# Side-chain substitutions in an antibody Fv against a bacterial antibiotic biosynthesis monooxygenase

Target, a bacterial antibiotic biosynthesis monooxygenase: MVTIGMNYHVLEGKEDAFEGACKKVLEVMGGADGHDDSQIFRRIDGGEGAQYLIVSRWNDEGAFDEFVASDTFRKVTNWGSENILAGRPQHTTYHTQ

Starting Fv, numbered sequentially along each chain: VH: QVQLVESGGGLVKPGGSLRLSCAASGFTFSNSWTSWVRQAPGKGLEWVGRIIIVPSSYTTDYAAPVKGRFTFSRDDSKNTLYLQMSSLKTEDTALYYCTTEPIHFFDFSPPEEYWGQGTLVTVSS VL: DIQMTQSPSSLSASVGDRVTITCRASQSIDDDLNWYQQKPGKAPKFLIYAASNLAGGVPSRFRGSGSGTDFTLTISSLQPEDFATYYCQQYDDAPWTFGQGTKVEIK

Computed backbone of the complex, before any changes:
Amino acid sequence: MVTIGMNYHVLEGKEDAFEGACKKVLEVMGGADGHDDSQIFRRIDGGEGAQYLIVSRWNDEGAFDEFVASDTFRKVTNWGSENILAGRPQHTTYHTQ
Amino acid sequence: QVQLVESGGGLVKPGGSLRLSCAASGFTFSNSWTSWVRQAPGKGLEWVGRIIIVPSSYTTDYAAPVKGRFTFSRDDSKNTLYLQMSSLKTEDTALYYCTTEPIHFFDFSPPEEYWGQGTLVTVSS
Amino acid sequence: DIQMTQSPSSLSASVGDRVTITCRASQSIDDDLNWYQQKPGKAPKFLIYAASNLAGGVPSRFRGSGSGTDFTLTISSLQPEDFATYYCQQYDDAPWTFGQGTKVEIK
Repeated sequence: MVTIGMNYHVLEGKEDAFEGACKKVLEVMGGADGHDDSQIFRRIDGGEGAQYLIVSRWNDEGAFDEFVASDTFRKVTNWGSENILAGRPQHTTYHTQ
Repeated sequence: QVQLVESGGGLVKPGGSLRLSCAASGFTFSNSWTSWVRQAPGKGLEWVGRIIIVPSSYTTDYAAPVKGRFTFSRDDSKNTLYLQMSSLKTEDTALYYCTTEPIHFFDFSPPEEYWGQGTLVTVSS
Repeated sequence: DIQMTQSPSSLSASVGDRVTITCRASQSIDDDLNWYQQKPGKAPKFLIYAASNLAGGVPSRFRGSGSGTDFTLTISSLQPEDFATYYCQQYDDAPWTFGQGTKVEIK
């Protein structure tokens, strides 16, 4: 089991657009082979703009990589027709325990 | 600034082989979707196949006319993708482009797609 | 394989004209369609993605529309630099396929 954490800085006024895009991506991930669960969290004390964490759990890193390489994933990456983020997000992969 | 440069085209007889290269600068092929697209003289665009590179592996798909004859490979140390062509036919005569799109995982950016200028393959007796 | 059929195969137009090019898919591809512009001796230029979104740097006179099987590229007021061949391309399912092209020529 691997866990992927993704941190986002969302531009002020773009929170609803970001949350809408995330719902679609989470729905698509929910149908993917080897996906366990994913959740989105909003940071309580984040300073300027809104900060979010997406936590995504997969059976193994190969399952996640296969999803990222899929036509299904590529089709949802076009949701960013506007500037929503203050910068490029970073993701980190964690092992359970 | 991203640039893609194809090379390795030339004149070859039917049944022969060539290896095309796609070298990148300002871009790395890790975490990317790369296709080869060909265009016969005076004709339209035809997708040849793709290579999709992710951290743990890569995936290839080929168009039916080239499957079994064309093979993709990569050399990360040279930041270069290859198209190995064998059993070439006169209908493989075309200008071959590589085109690439970086994988922007969850960054919600508009897609970026880069094209090279192409390398000419002529298959003739 | 998904077949893409463009219409017309060529057209003649004057600067300032409205130009419409259609693309039909042999099965539903939702909005998974690109448009490309290609000038002689040049690589194709990425014009429109997801049927209706302009790629970076593309002038607002270009408009894409449609979903499912029927798609349209419209140039609202043709400029001298718009004389080119236009291709649609589906990316719903591999193998990715192009339409045969529409050549837009000066009248």

All structures and effects described here are predictions from computer models, and none was tested experimentally.

## Light-chain Y49F

Once light-chain Y49F was introduced, the predicted interaction with the target remained essentially unaltered, and the parent sequence was kept. The framework tyrosine had rested against target N78. Phenylalanine preserved that contact and also reached W79 and G80 in the same target loop. In this background, the ring apparently sufficed without its hydroxyl.

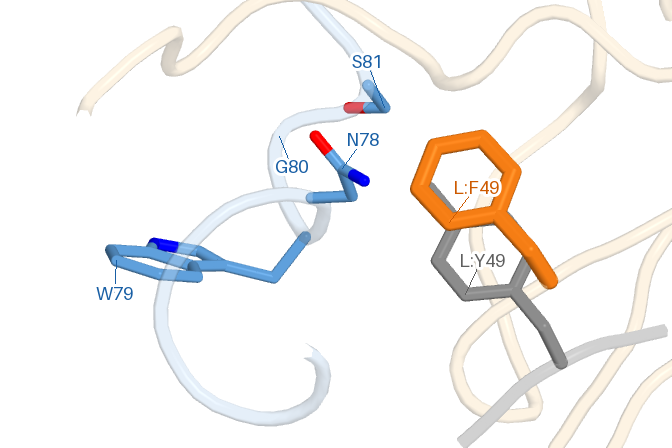
Light-chain Y49F beside target N78, W79, G80 and S81, with the old side chain in gray, the new one in orange and target residues in blue. Dashes in these pictures mark polar contacts in a single prediction; the discussion ignores those that don't recur across predictions.

## Heavy-chain R50Y and F106V

For the mutant combining heavy-chain R50Y and F106V, binding was predicted to deteriorate, and both substitutions were dropped. R50, in CDR-H2, had formed a salt bridge with target D71, whereas the uncharged tyrosine found no lasting partner. F106, in CDR-H3, had lain against target M6, Y8, V25, M29 and F73. Valine kept the backbone hydrogen bond to Y8 but no longer reached M6 or M29. The lost charge pair, the shorter hydrophobic side chain or both could have been responsible.

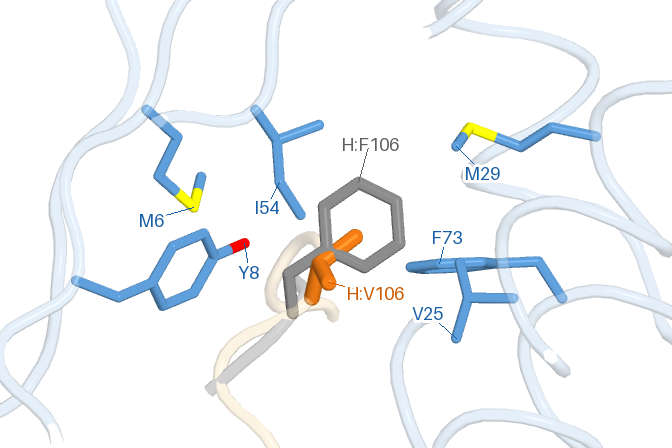
Heavy-chain F106V with target M6, Y8, V25, M29, I54 and F73.

## Light-chain A55G

In terms of predicted binding, light-chain A55G was neither a gain nor a loss relative to the parent sequence, which was retained. Neither alanine nor glycine at this CDR-L2 position made persistent contact with the target, so the missing methyl group probably mattered little to the interface.

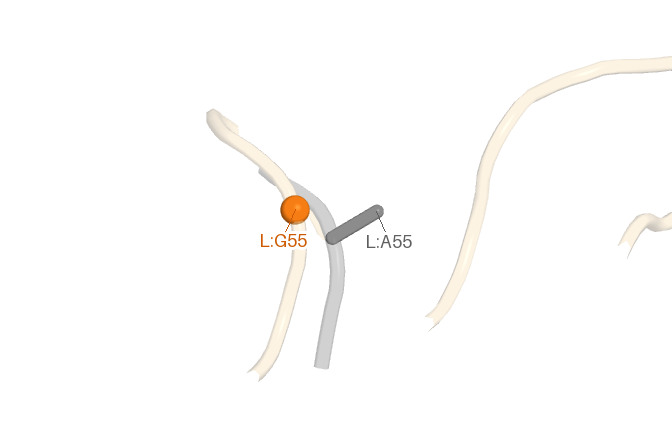
Light-chain A55G, with no target residue near enough to be drawn.

## Heavy-chain F105N

Under heavy-chain F105N, the modelled interface became neither stronger nor weaker, and the substitution was not adopted. The CDR-H3 phenylalanine had touched target M6, F64, V68 and F73, while the smaller, polar asparagine touched F64 and H91. Neighboring contacts also shifted: heavy-chain W33 gained a hydrogen bond to the backbone of target A69, and heavy-chain I52 and V54 lost contact with that alanine. Despite its hydrophobic surroundings, the ring at position 105 appeared dispensable, perhaps because other contacts compensated.

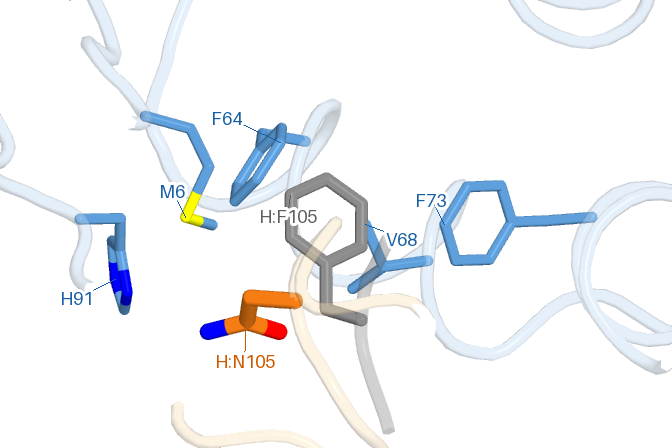
Heavy-chain F105N with target M6, F64, V68, F73 and H91.

## Heavy-chain P55S

Once heavy-chain P55S was introduced, the computed interaction stayed about as strong, leaving the parent sequence in place. Proline and serine alike only grazed target D65 from CDR-H2. The adjacent heavy-chain S56 lost its hydrogen bonds to D65 at no evident cost, suggesting that they contributed little.

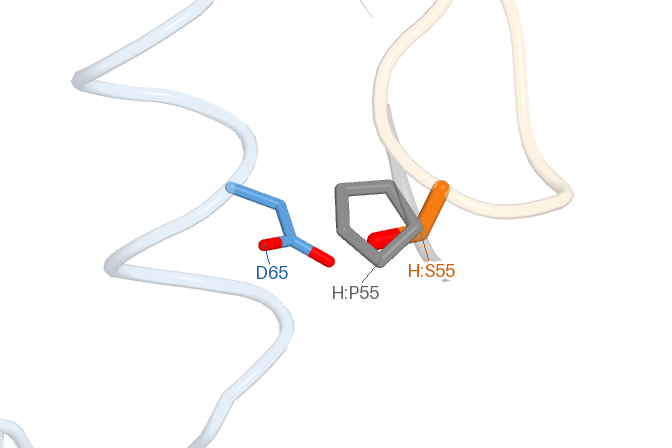
Heavy-chain P55S beside target D65.

## Heavy-chain E101Y

For the heavy-chain E101Y mutant, predicted binding persisted largely unchanged, and the parent sequence was again retained. The CDR-H3 glutamate had formed a salt bridge with target R74. Tyrosine gave this up but leaned against target N78 and hydrogen-bonded to it, while heavy-chain P110 gained contact with target E82. The new interactions may have roughly repaid the loss of the charge pair.

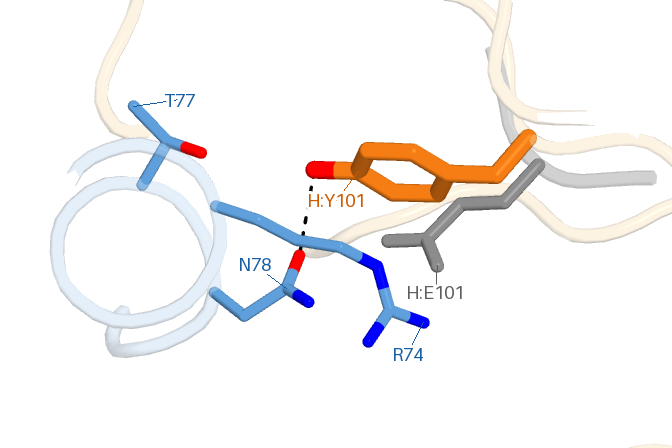
Heavy-chain E101Y with target R74, T77 and N78.

## Heavy-chain D107P and light-chain D93H

In terms of predicted binding, heavy-chain D107P together with light-chain D93H was a step backward from the parent sequence, and neither was kept. Heavy-chain D107, in CDR-H3, had touched target P89. The proline instead met target V25 and made a backbone hydrogen bond to target Y8, while heavy-chain F106 lost its own bond to Y8 and its contact with target M29.

In CDR-L3, histidine removed a negative charge that had sat close to target D71, but formed no stable contact. Proline restricts the backbone and may have displaced CDR-H3 enough to outweigh any electrostatic relief, although the two effects could not be separated.

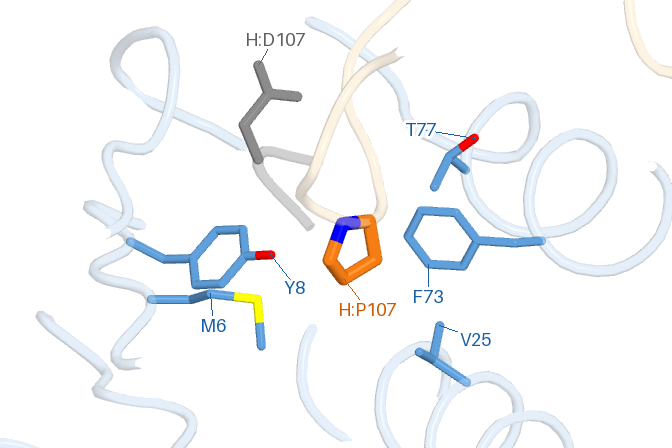
Heavy-chain D107P with target M6, Y8, V25, F73 and T77, the old binder being superimposed on the new pose.

## Heavy-chain H104R

Under heavy-chain H104R, the modelled interface became stronger, and this mutant became the parent sequence. The CDR-H3 histidine had only brushed target R88. Arginine lay along target T77 and N78, hydrogen-bonding to both and to the backbone of T77. Its length and its guanidinium group, a versatile hydrogen-bond donor, plausibly suited the oxygen atoms offered where this target helix gives way to a loop. Elsewhere, heavy-chain F105 exchanged target M6 for H91, and heavy-chain P110 reached target E82.

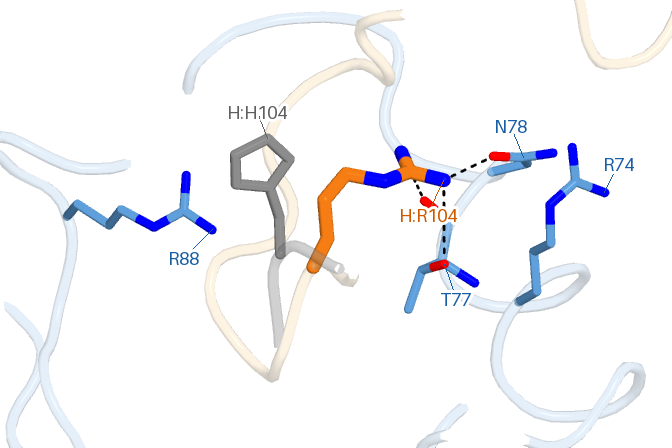
Heavy-chain H104R with target R74, T77, N78 and R88.

## Heavy-chain F105S and light-chain A94G

Once heavy-chain F105S and light-chain A94G were introduced, the predicted interaction strengthened, and both were carried into the new parent sequence. Heavy-chain F105 had contacted target F64, V68 and H91, whereas serine merely skimmed target F73. Light-chain position 94, in CDR-L3, had no consistent target contact before or after.

Heavy-chain W33 gained a hydrogen bond to the backbone of target A69, and heavy-chain I103 moved against that residue. Both contacts had also appeared with F105N, which brought no gain, so they did not by themselves explain the improvement. A smaller side chain or a more flexible glycine may have let the loops settle better, but neither substitution could be credited alone.

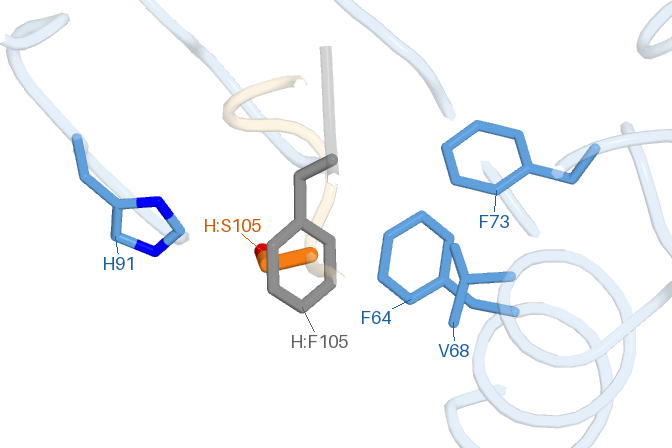
Heavy-chain F105S with target F64, V68, F73 and H91.

## Heavy-chain W33S and light-chain N53G

For the mutant carrying heavy-chain W33S and light-chain N53G, binding was predicted to deteriorate sharply, and the pair was discarded. Heavy-chain W33, in CDR-H1, had rested against target A69 and R74 and hydrogen-bonded to the A69 backbone. Light-chain N53, in CDR-L2, had bonded to the backbone of target N78 and touched G80. The mutant could not be placed reliably on the target, so its contacts were unknown. Serine and glycine presumably lacked the reach to preserve these interactions, but the share of each in the loss was unresolved.

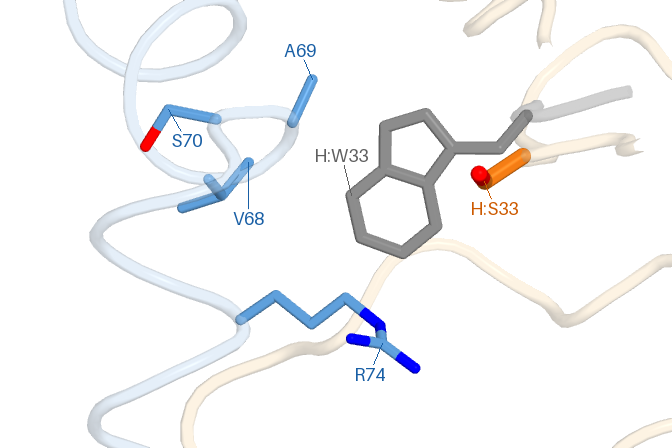
Heavy-chain W33S with target V68, A69, S70 and R74.

## Heavy-chain V54F and F108H

In terms of predicted binding, heavy-chain V54F with F108H was a large step backward, and the parent sequence was retained. V54 had made only glancing contact with target D65 and A69 from CDR-H2. F108, in CDR-H3, had nestled among target Y8, V25, F73, T77 and W79, with a backbone hydrogen bond to S81. No trustworthy binding arrangement emerged for the mutant. The more polar histidine may have suited this largely hydrophobic pocket poorly, though added bulk at heavy-chain position 54 could also have interfered.

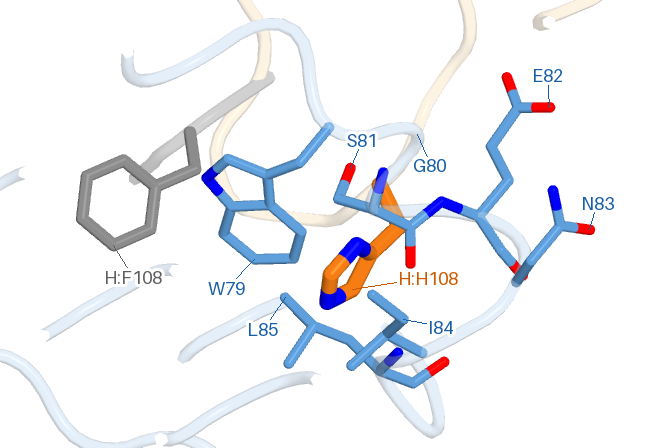
Heavy-chain F108H near target residues W79 to L85, the mutant being superimposed on the earlier design's pose.

## Heavy-chain F108Y

Under heavy-chain F108Y, the modelled interface became weaker, and phenylalanine was kept. Tyrosine preserved the contacts with target Y8, T77 and W79 and the backbone hydrogen bond to S81, but lost V25 and F73. Its hydroxyl made no hydrogen bond to the target. The extra length and polarity probably drew the ring away from the nonpolar part of the pocket.

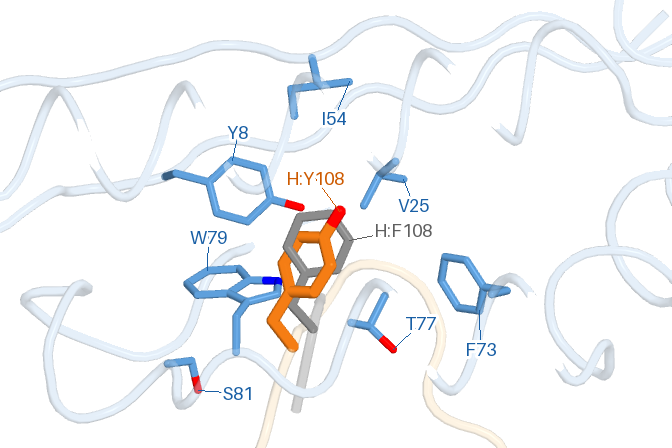
Heavy-chain F108Y with target Y8, V25, I54, F73, T77, W79 and S81.

## Heavy-chain F106L

Once heavy-chain F106L was introduced, the computed interaction strengthened, and the mutant became the parent sequence. Leucine retained the backbone hydrogen bond to target Y8 and the contacts with M29, F64 and F73, giving up those with target I54 and S56. Meanwhile, heavy-chain R104 gained hydrogen bonds to the backbone of target R74 and T77, and its charge no longer sat close to that of R74.

The benefit may therefore have come from a better-seated CDR-H3. Leucine is smaller and more pliable than phenylalanine, yet it still reached target M29, which valine had failed to do in the earlier double mutant.

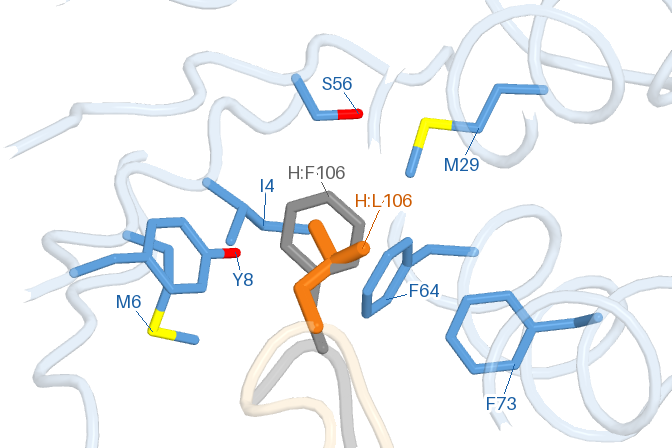
Heavy-chain F106L with target I4, M6, Y8, M29, S56, F64 and F73.

## Light-chain D92Y

For the light-chain D92Y mutant, predicted binding remained much the same, and the substitution was not adopted. The CDR-L3 aspartate had engaged target K75 through both a salt bridge and a backbone hydrogen bond, and tyrosine kept only the latter. Heavy-chain D107 gained a salt bridge with target R88. Either that offset the loss, or the original charge pair had contributed little.

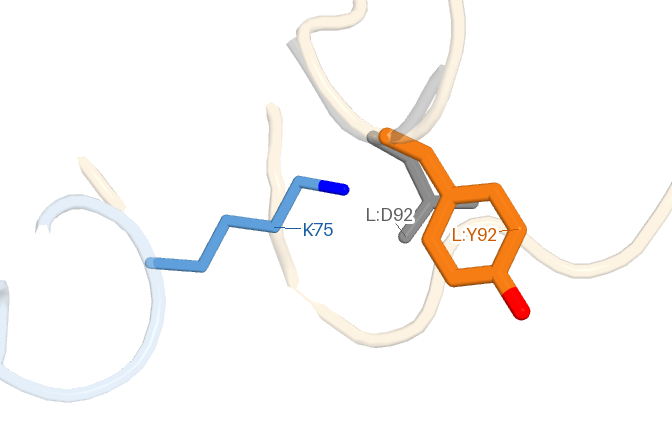
Light-chain D92Y beside target K75.

## Heavy-chain F108W

In terms of predicted binding, heavy-chain F108W was a step backward from the parent sequence, and it was rejected. Tryptophan touched the same target residues as phenylalanine (Y8, V25, I54, T77 and W79) and kept the backbone hydrogen bond to S81. However, heavy-chain R104 lost its hydrogen bonds to target R74 and T77. The larger ring may have been accommodated only by shifting the loop at the arginine's expense.

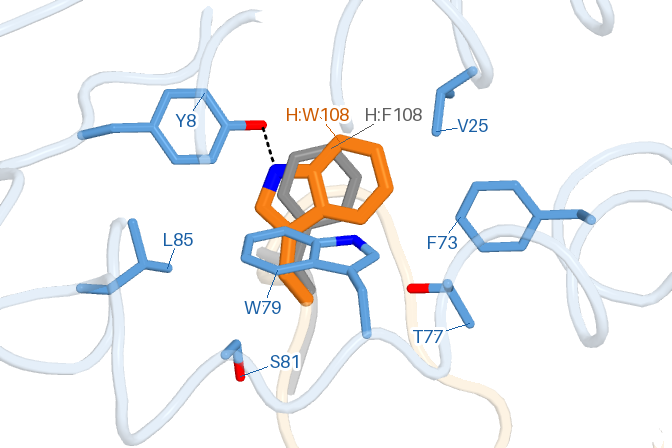
Heavy-chain F108W with target Y8, V25, F73, T77, W79, S81 and L85.

## The resulting design

The best design carried heavy-chain H104R, F105S and F106L with light-chain A94G. It was predicted to bind far better than the starting Fv, although its modelled interface was only moderately certain.

Its sequence: VH: QVQLVESGGGLVKPGGSLRLSCAASGFTFSNSWTSWVRQAPGKGLEWVGRIIIVPSSYTTDYAAPVKGRFTFSRDDSKNTLYLQMSSLKTEDTALYYCTTEPIRSLDFSPPEEYWGQGTLVTVSS VL: DIQMTQSPSSLSASVGDRVTITCRASQSIDDDLNWYQQKPGKAPKFLIYAASNLAGGVPSRFRGSGSGTDFTLTISSLQPEDFATYYCQQYDDGPWTFGQGTKVEIK

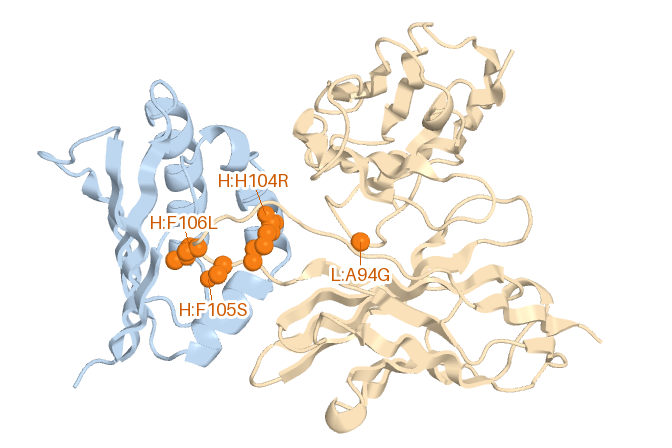
The whole final complex, with the target in pale blue, the binder in pale orange and the side chains that differ from the start as orange spheres.

## What the predictions favored

The predictions favored a CDR-H3 with hydrophobic side chains of the right size and a long hydrogen-bond donor nearby. Heavy-chain position 108 did best with phenylalanine, set among target Y8, V25, I54, T77 and W79. Position 106 preferred leucine against target M29, F64 and F73, with its backbone bonded to Y8. Position 104 preferred arginine, bonded to target R74, T77 and N78. Position 105 needed no aromatic ring, and serine there was favorable in combination with light-chain G94.

Around this core, the models supported keeping heavy-chain W33 at target A69 and R74, heavy-chain R50 at target D71, and light-chain N53 at target N78, although each was replaced only in a double mutant. The salt bridges from heavy-chain E101 and light-chain D92 could each be given up without predicted loss, and the substitutions at heavy-chain position 55 and light-chain positions 49 and 55 made little difference.

The clearest thing to avoid was a larger or more polar ring at heavy-chain position 108. On the weaker evidence of paired substitutions, the predictions also argued against valine at heavy-chain position 106, proline at 107, and stripping heavy-chain W33 and light-chain N53 of the side chains that reached the target's backbone.